Engineer: The target is an AraC family transcriptional regulator from Burkholderiales, and the design is an 85-residue minibinder.

Target sequence: MPHGTRPIEIEQVQYQPSGESALDLEVFSMSDLRRRVPRAHLQRHHRYDFHMFVHVRRGICRAVVDFSHIECGAGSLLTIRPGQVHRFGPGSRWDANLLLFRPELLQVSQGEERLQMHELIDALPGHLRLDRSTGRFLADTLARLEEECALDAGQPLLNWLLQSELATLVTRLHIFHAEQQPSAGTSSDASERFRLFKRLLDAKVHQWHHVSRYAHAMGCSEKTLTRICSAVAGVGAKAFIASRLALEAKRLLVHTEMPISAIAQRLGFDEATNFTKFFRGIEGCTPSDFRRQFDVSL

Starting binder: GLEDVDIEAEIYSDPDELEILVEIYDAETDELLFSLWYVSYNPRNDPEESLRRLEELAERVDDEEILEEVRFAIDTLRRWIERNR

Predicted structure:
């Protein structure tokens, strides 16, 4: 009968392309990965310095990503960003095509396109259920990328080709995702204003804890911002901000050895006790209890 | 009942956590017929509901070797529930 103890340490994984290639992108299957690494290694918590897309082809992929438990079946895309802590669950019968790439490959020659591409990836959800057409496009793109990685061409030109293909893929995925966001009952203006709110939140959450600061920056009332959040995200602005702040707290608790008081200060709390009360109210346990759950020292 | 099936069952436990995976596949088509992933520290997992689902699965399984693995998962989860009230 299978029985074991799961390793609790977080493994830092650097981008390691196959062979002698120095390319910033690699494609392979989950089956290939299982043949190359021990099962115990695959079940550890990992933190990558690269992006990973997981296109599930068969079975159910189970993963814990940034403390969220995800189950996704064939036709789903799972995205894992640099710095996210993740672990694949047990199970050997699911399979996926994996696309790994360095963040540097998102750079375009013209600055502003680089920022747009980064924003497009950041706007994708961590899990996206693809329709048949989009899934076929993704599969075809991955097959093409794999073949192109083997081309005997100069590095600058090959990287440009791979970058172009990746940009096309990310754009197509974003278009698909945007089409899934129905505007029924939600105005185009409300959706656009919510995206502005999310950008401000991503930039300012450790400084701005209150709805009023975001509303002021957006040129609207707190009631208006809360209505926008409720219409688009299904929760009020205060709850949305709190959830995002709690996520930042969890990342610091797991990824660093910072004292609780230093984390509280980093996140804009005057006192560690205020941070602890906030965190317990959202997560149901203290910051110290949460950190102990993910102890990586051994 | 479930006939001509394969099982993948994995259990990881220590004093502070429990993780159980049970999957049933059609042996001929490889179609997934049952899936349970219980993780004790996942607040969305209800251990009583997970136990009920495993018990229902056990009633449907005809193969004695597979039933033995399902029963092991059931017994492990029952002990976990009792220890953690």
């Amino acid at each position: 009968m299978p029985h074991g103890t799961r390793p609790i340490e977080i493994e830092q994984v650097q981008y390691q392309p196959s062979g002698e290639s120095a390319l910033d992108l690699e494609v392979f299957s989950m089956s290939d990965l299982r043949r190359r690494v021990p099962r115990a290694h695959l079940q550890r918590h990992h933190r990558y310095d690269f992006h990973m897309f997981v296109h599930v082809r068969r079975g159910i992929c189970r993963a814990v990503v940034d403390f969220s438990h995800i189950e996704c079946g064939a036709g789903s895309l799972l995205t894992i960003r640099p710095g996210q802590v993740h672990r694949f669950g047990p199970g050997s019968r699911w399979d996926a095509n994996l696309l790994l790439f360095r963040p540097e490959l998102l750079q375009v020659s013209q600055g502003e396109e680089r920022l747009q591409m980064h924003e497009l990836i950041d706007a994708l959800p961590g899990h996206l259920r693809l329709d048949r057409s989009t899934g076929r496009f993704l599969a075809d793109t991955l097959a093409r990328l794999e073949e192109e990685c083997a081309l005997d061409a100069g590095q600058p030109l090959l990287n440009w080709l791979l970058q172009s293909e990746l940009a096309t893929l990310v754009t197509r995925l974003h278009i698909f995702h945007a089409e899934q966001q129905p505007s029924a009952g939600t105005s185009s203006d409300a959706s656009e204003r919510f995206r502005l709110f999310k950008r401000l939140l991503d930039a300012k959450v450790h400084q701005w804890h209150h709805v009023s600061r975001y509303a002021h920056a957006m040129g609207c009332s707190e009631k208006t911002l809360t209505r926008i959040c409720s219409a688009v995200a299904g929760v009020g602005a205060k709850a949305f901000i709190a959830s995002r702040l709690a996520l930042e707290a969890k990342r610091l608790l797991v990824h660093t050895e910072m004292p609780i008081s230093a984390i509280a200060q980093r996140l804009g709390f005057d006192e560690a006790t205020n941070f602890t009360k906030f965190f317990r109210g959202i997560e149901g346990c203290t910051p110290s209890d949460f950190r102990r759950q993910f102890d990586v020292s051994l | 009942g479930l006939e001509d099936v394969d099982i993948e069952a994995e259990i990881y436990s220590d004093p502070d956590e429990l993780e159980i995976l049970v999957e049933i596949y059609d042996a001929e088509t490889d179609e997934l017929l049952f899936s349970l992933w219980y993780v004790s520290y996942n607040p969305r997992n209800d251990p009583e509901e997970s136990l009920r689902r495993l018990e229902e699965l056990a009633e449907r399984v005809d193969d004695e070797e597979i039933l033995e693995e399902v029963r092991f998962a059931i017994d492990t989860l029952r002990r976990w529930i009792e220890r953690n009230r």

What is the site like?

Analyst: The binder's three strands meet a patch of target strands and loops flanked by helices, where arginines sit among small nonpolar surfaces. Every structure and outcome here is computed by a prediction model, and none is measured in a lab. Each mutant is ranked against the parent, meaning the best design so far.

Engineer: What does E19S do?

Analyst: E19, on the binder's second strand, forms salt bridges with target R6 and R87 and rests against P90. The mutant ranks worse, so the parent stays. The binder can no longer be placed reliably, perhaps because serine has neither the charge nor the reach to hold those arginines.

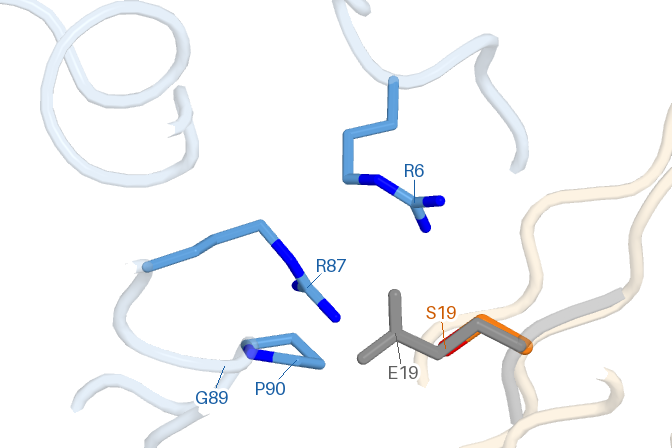
E19S laid onto the parent's pose near target R6, R87, G89 and P90, with the old side chain gray, the new one orange and target residues blue. Throughout, dashed lines are the polar contacts of just the one model drawn; some don't hold up in repeat predictions, and the text doesn't count them.

Engineer: And S35Q, on the third strand?

Analyst: Binder S35 hydrogen-bonds to target R62. The change is predicted to weaken binding and is dropped. The resulting pose is uncertain, so it is only a guess that glutamine is too long for the space.

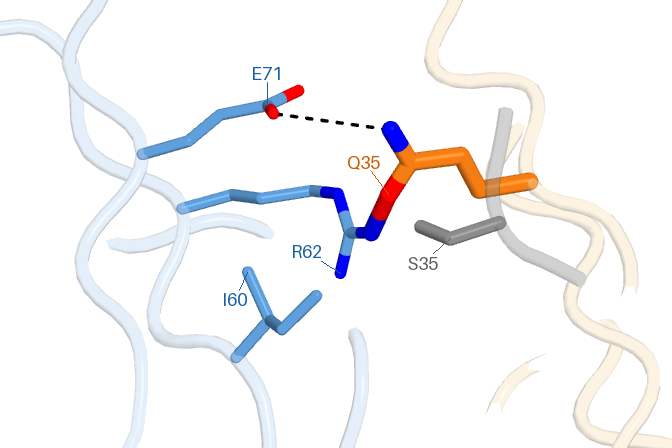
S35Q beside target I60, R62 and E71.

Engineer: What about V39D, further along that strand?

Analyst: Binder V39 lies against target H69. This mutant scores far above the parent and replaces it. Aspartate keeps that contact, adds a hydrogen bond to H69 and forms a salt bridge with target R87. Binder W37 also gains target P90, while binder Y12 loses P90 and binder Y41 loses H69 and R87. A carboxylate probably satisfies polar partners that valine cannot.

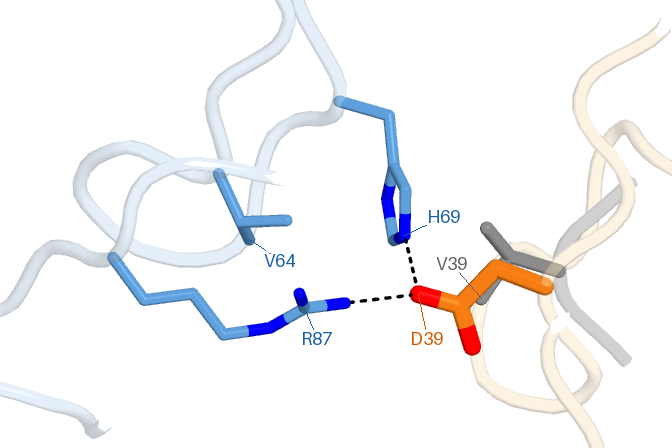
V39D with target V64, H69 and R87.

Engineer: How does D39Q compare?

Analyst: It replaces the aspartate that engages target H69 and R87. Predicted binding is far weaker, and D39 stays. No dependable pose emerges. Glutamine can hydrogen-bond, but it is neutral and longer, and either difference could matter.

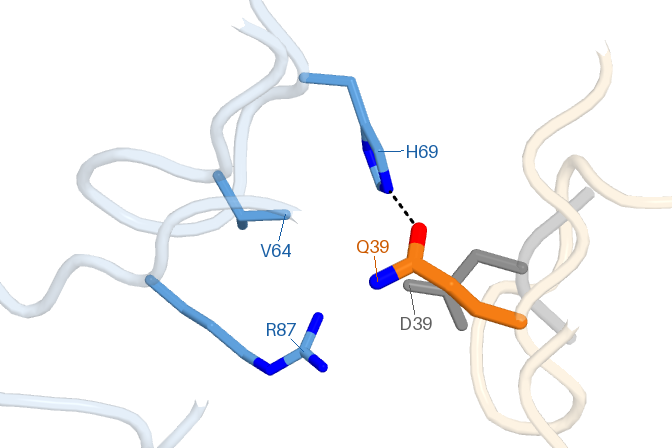
D39Q with target V64, H69 and R87.

Engineer: And D39E together with I11A?

Analyst: In the parent, binder I11 touches target M1, and D39 holds target H69 and R87. The pair ranks far worse and is discarded, again without a trustworthy pose. Since glutamate keeps the charge, position 39 may need aspartate's short reach as well, though I11A could share the blame.

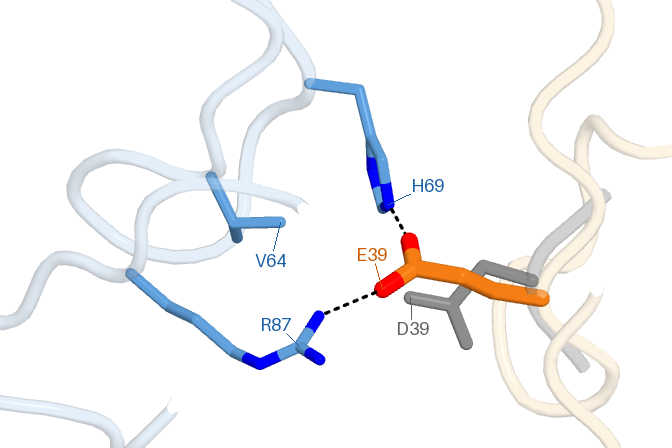
D39E near target V64, H69 and R87.

Engineer: What happens with Y41L?

Analyst: Y41, in a binder loop, now leans on target I8 and Q293. Leucine is predicted to improve binding and is carried forward. It keeps Q293 but not I8, and binder Y12 loses contact with target R6. The contacts don't explain the gain; a smaller side chain may simply fit more easily.

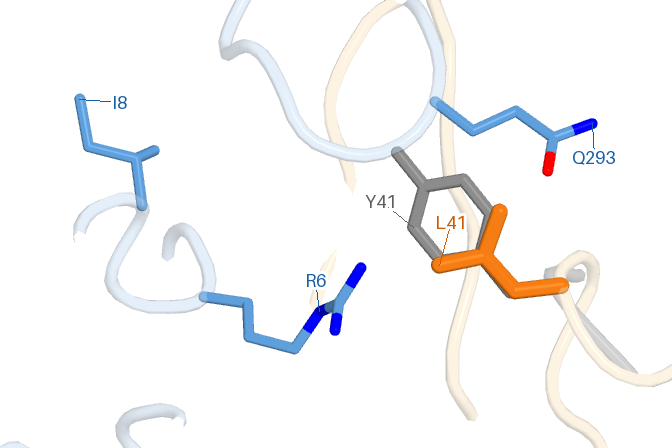
Y41L among target R6, I8 and Q293.

Engineer: How about D16N with E17S?

Analyst: Binder D16 hydrogen-bonds to target S297 from a loop, and E17, on the second strand, forms a salt bridge with target R6. The mutant ranks better and becomes the parent. Yet N16 only grazes target R292, S17 only brushes target R6 and I8, and binder E23 loses its packing against target R62. Shedding negative charge near target D295 might help, but the contacts give no clear reason, and neither change is tested alone.

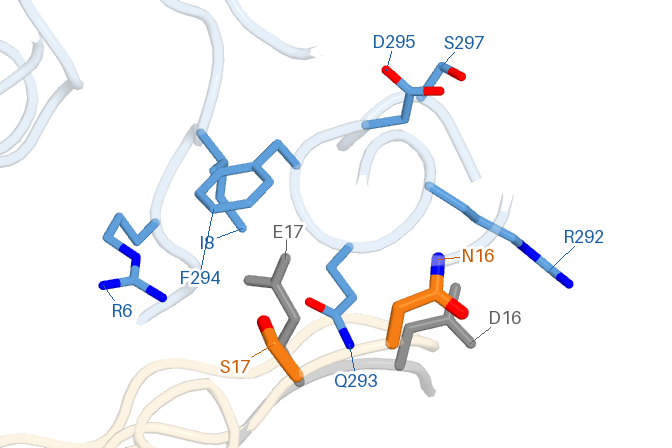
D16N and E17S with target R6, I8, R292, D295 and S297.

Engineer: On the first strand, what do A9F and E10L do together?

Analyst: Binder A9 hardly reaches target P2. E10 forms a salt bridge with target R39, lies against P90 and hydrogen-bonds to the G91 backbone. This mutant scores below the parent and is set aside. F9 just skims target M1 and P2, and L10 keeps only P90. Binder E23 regains its packing with target R62, and binder R44 bonds to the target H69 backbone. Losing the glutamate's polar contacts plausibly outweighs these gains, though A9F may contribute.

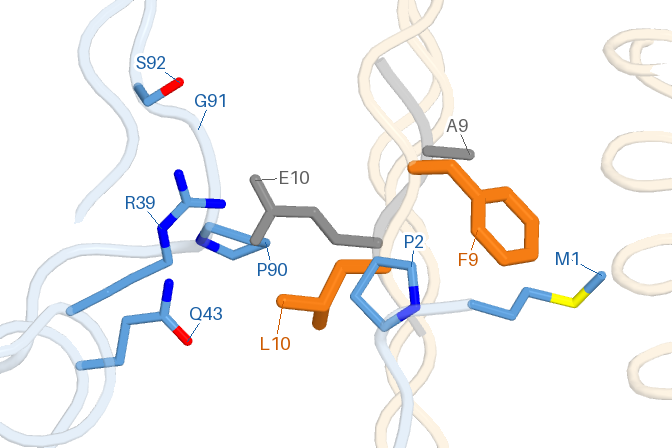
A9F and E10L near target M1, P2, R39, P90 and G91.

Engineer: And I11V?

Analyst: Here binder I11 makes a backbone-to-backbone hydrogen bond with target G4. The mutant ranks about the same, so I11 remains. Valine keeps that bond and adds a similar one to target P2. Both side chains suit a strand, and main-chain bonds probably care little about the difference.

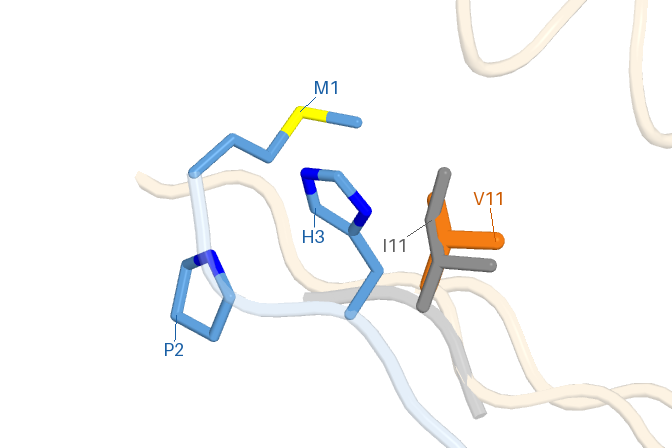
I11V alongside target M1, P2 and H3.

Engineer: What about D14S with L41V?

Analyst: Binder D14, on the first strand, makes glancing contact with target I8, while L41 sits against target Q293 and F294. The pair is predicted to strengthen binding, and both changes are kept. V41 retains the same partners, S14 meets target V296, and binder N16 settles against target R292. Smaller side chains may fit more closely to the target's C-terminal end, but neither change can take the credit alone.

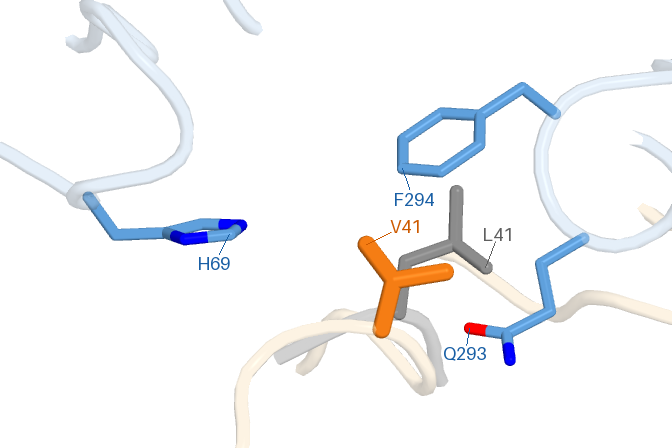
L41V with target H69, Q293 and F294.

Engineer: How do E19G and L21F fare?

Analyst: Binder E19 pairs with target R87 and touches P90, and L21, on the same strand, lies across target R62 and P90. The mutant scores far below the parent, which stays. G19 has no lasting contact, F21 adds target G91 to the leucine's partners, and binder E10 loses its hydrogen bond to G91. The lost salt bridge, glycine's flexibility in a strand and crowding by the ring are all possible causes.

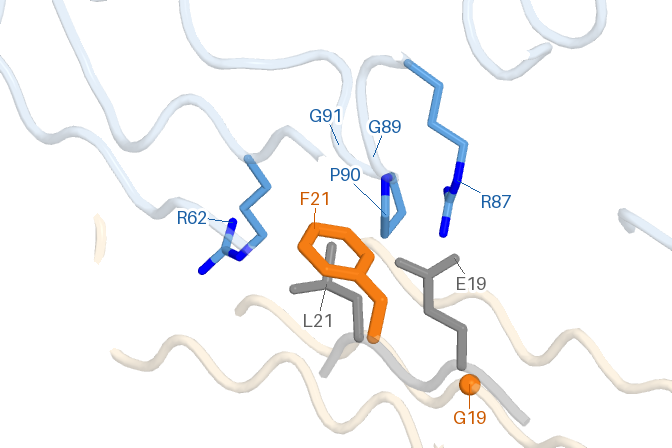
E19G and L21F near target R62, R87, G89, P90 and G91.

Engineer: And S13N?

Analyst: In this parent, binder S13, on the first strand, has no persistent contact with the target. Predicted binding is essentially unchanged, and serine stays. Asparagine finds no stable partner either, which likely explains the tie.

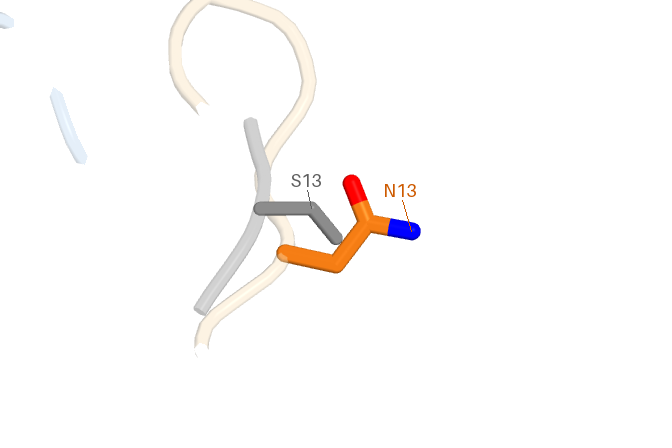
S13N, with no target residue close enough to draw.

Engineer: What about Y25R with N42L?

Analyst: Y25, on the binder's second strand, rests on target R93, and binder loop residue N42 touches target H69. Together the changes are predicted to impair binding severely, and neither is kept. R25 still touches R93, putting positive charges side by side, while L42 contacts target F67 and H69. Binder D6 loses its salt bridge to R93, and binder L32 loses target I60. Repulsion is a likely cause, although the effect of N42L cannot be separated.

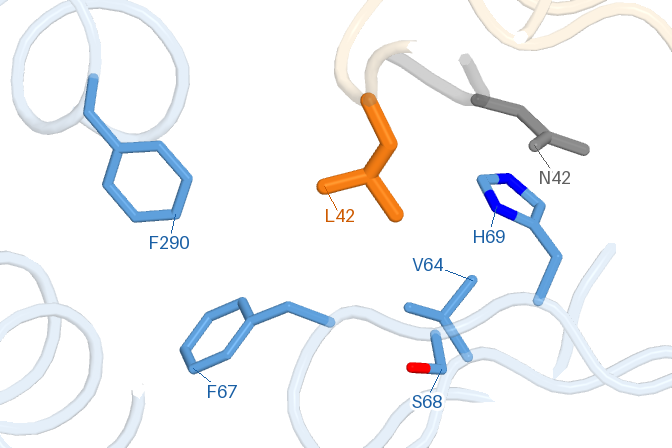
N42L among target V64, F67, S68, H69 and F290.

Engineer: What does L21Y do by itself?

Analyst: It replaces the leucine against target R62 and P90. The mutant ranks worse, so L21 stays. Tyrosine keeps those partners and reaches target G91. Binder I11 and F72 also pick up target M1, and binder S13 gains a backbone bond to target G4. Added contacts don't account for the decline, but an aromatic ring may be too bulky here, which would also fit the mutant containing L21F.

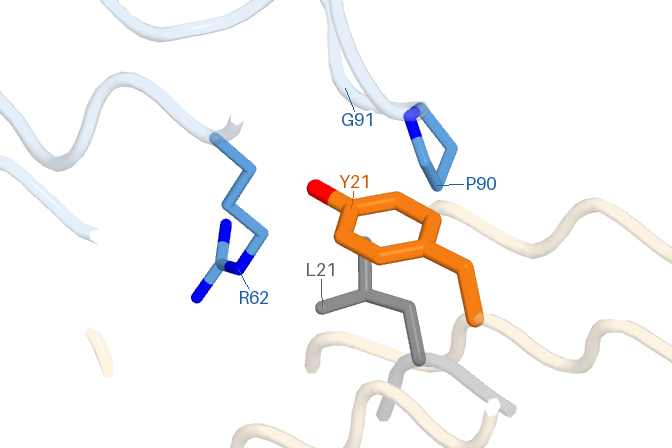
L21Y beside target R62, P90 and G91.

Engineer: And D6Q?

Analyst: D6, on the binder's first strand, forms a salt bridge with target R93. The mutant scores about level with the parent and is not adopted. Q6 hydrogen-bonds to R93, binder E8 takes up a salt bridge with it, and the backbone of binder S13 bonds to target G4 and T5. The nearby acid may compensate for the lost charge.

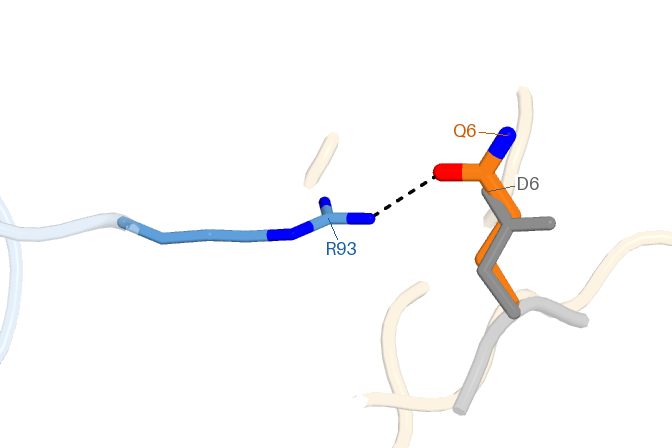
D6Q next to target R93.

Engineer: How does E10V fare?

Analyst: Binder E10 still engages target R39, P90 and the G91 backbone. Predicted binding is weaker, and glutamate stays. Valine keeps only P90. Binder E8 forms a salt bridge with R39, and binder W37 shifts from target P90 to A63. As with the mutant containing E10L, nonpolar contact seems a poor substitute for the glutamate's charge and hydrogen bond.

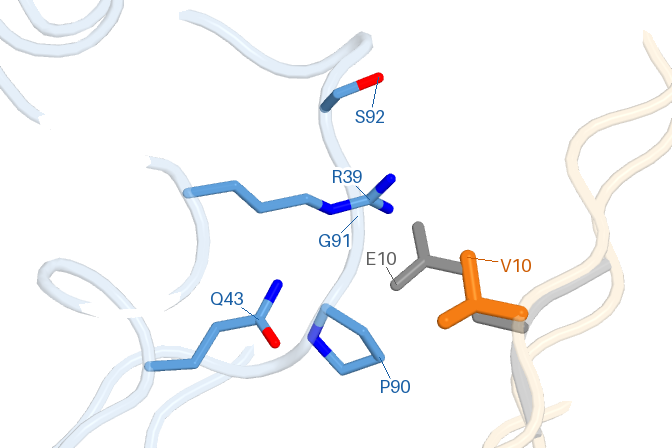
E10V near target R39, Q43, P90, G91 and S92.

Engineer: Which variant ranks highest overall?

Analyst: The one carrying D14S, D16N, E17S, V39D and Y41V. It ranks far better than the start, and its interface is predicted with confidence.

Final binder: GLEDVDIEAEIYSSPNSLEILVEIYDAETDELLFSLWYDSVNPRNDPEESLRRLEELAERVDDEEILEEVRFAIDTLRRWIERNR

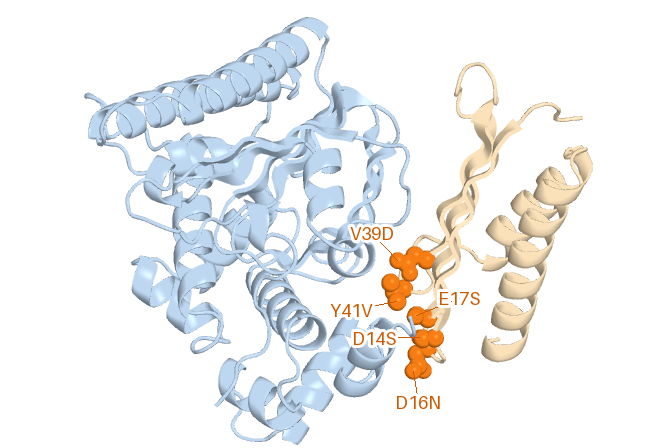
The whole final complex, with the target pale blue, the binder pale orange and side chains that differ from the start as orange spheres.

Engineer: So what does this target want from a binder?

Analyst: The predictions favor acids placed to meet its arginines. The clearest case is aspartate at binder position 39, against target H69 and R87, with glutamates at 10 and 19 facing target R39 and R87. Binder E23 also pairs with target R62, and binder D6 and D30 with target R93, though glutamine is tolerated at 6.

Among those charges, the modelled interface uses binder L21 against target R62 and P90, a small S35 bonding to R62, and Y25 against target R93. Binder W37 spans target R62, V64, H69, E71 and P90, and binder E8 bonds to target S92, but like E23 and D30 they are never varied. Near the target's C-terminal end, the predictions favor a compact aliphatic residue at binder position 41 and, from paired changes only, small neutral polar residues at 14, 16 and 17.

They disfavor removing the acids at binder positions 10, 19 or 39, longer side chains at 35 or 39, an aromatic ring at 21 and, probably, a positive charge facing target R93.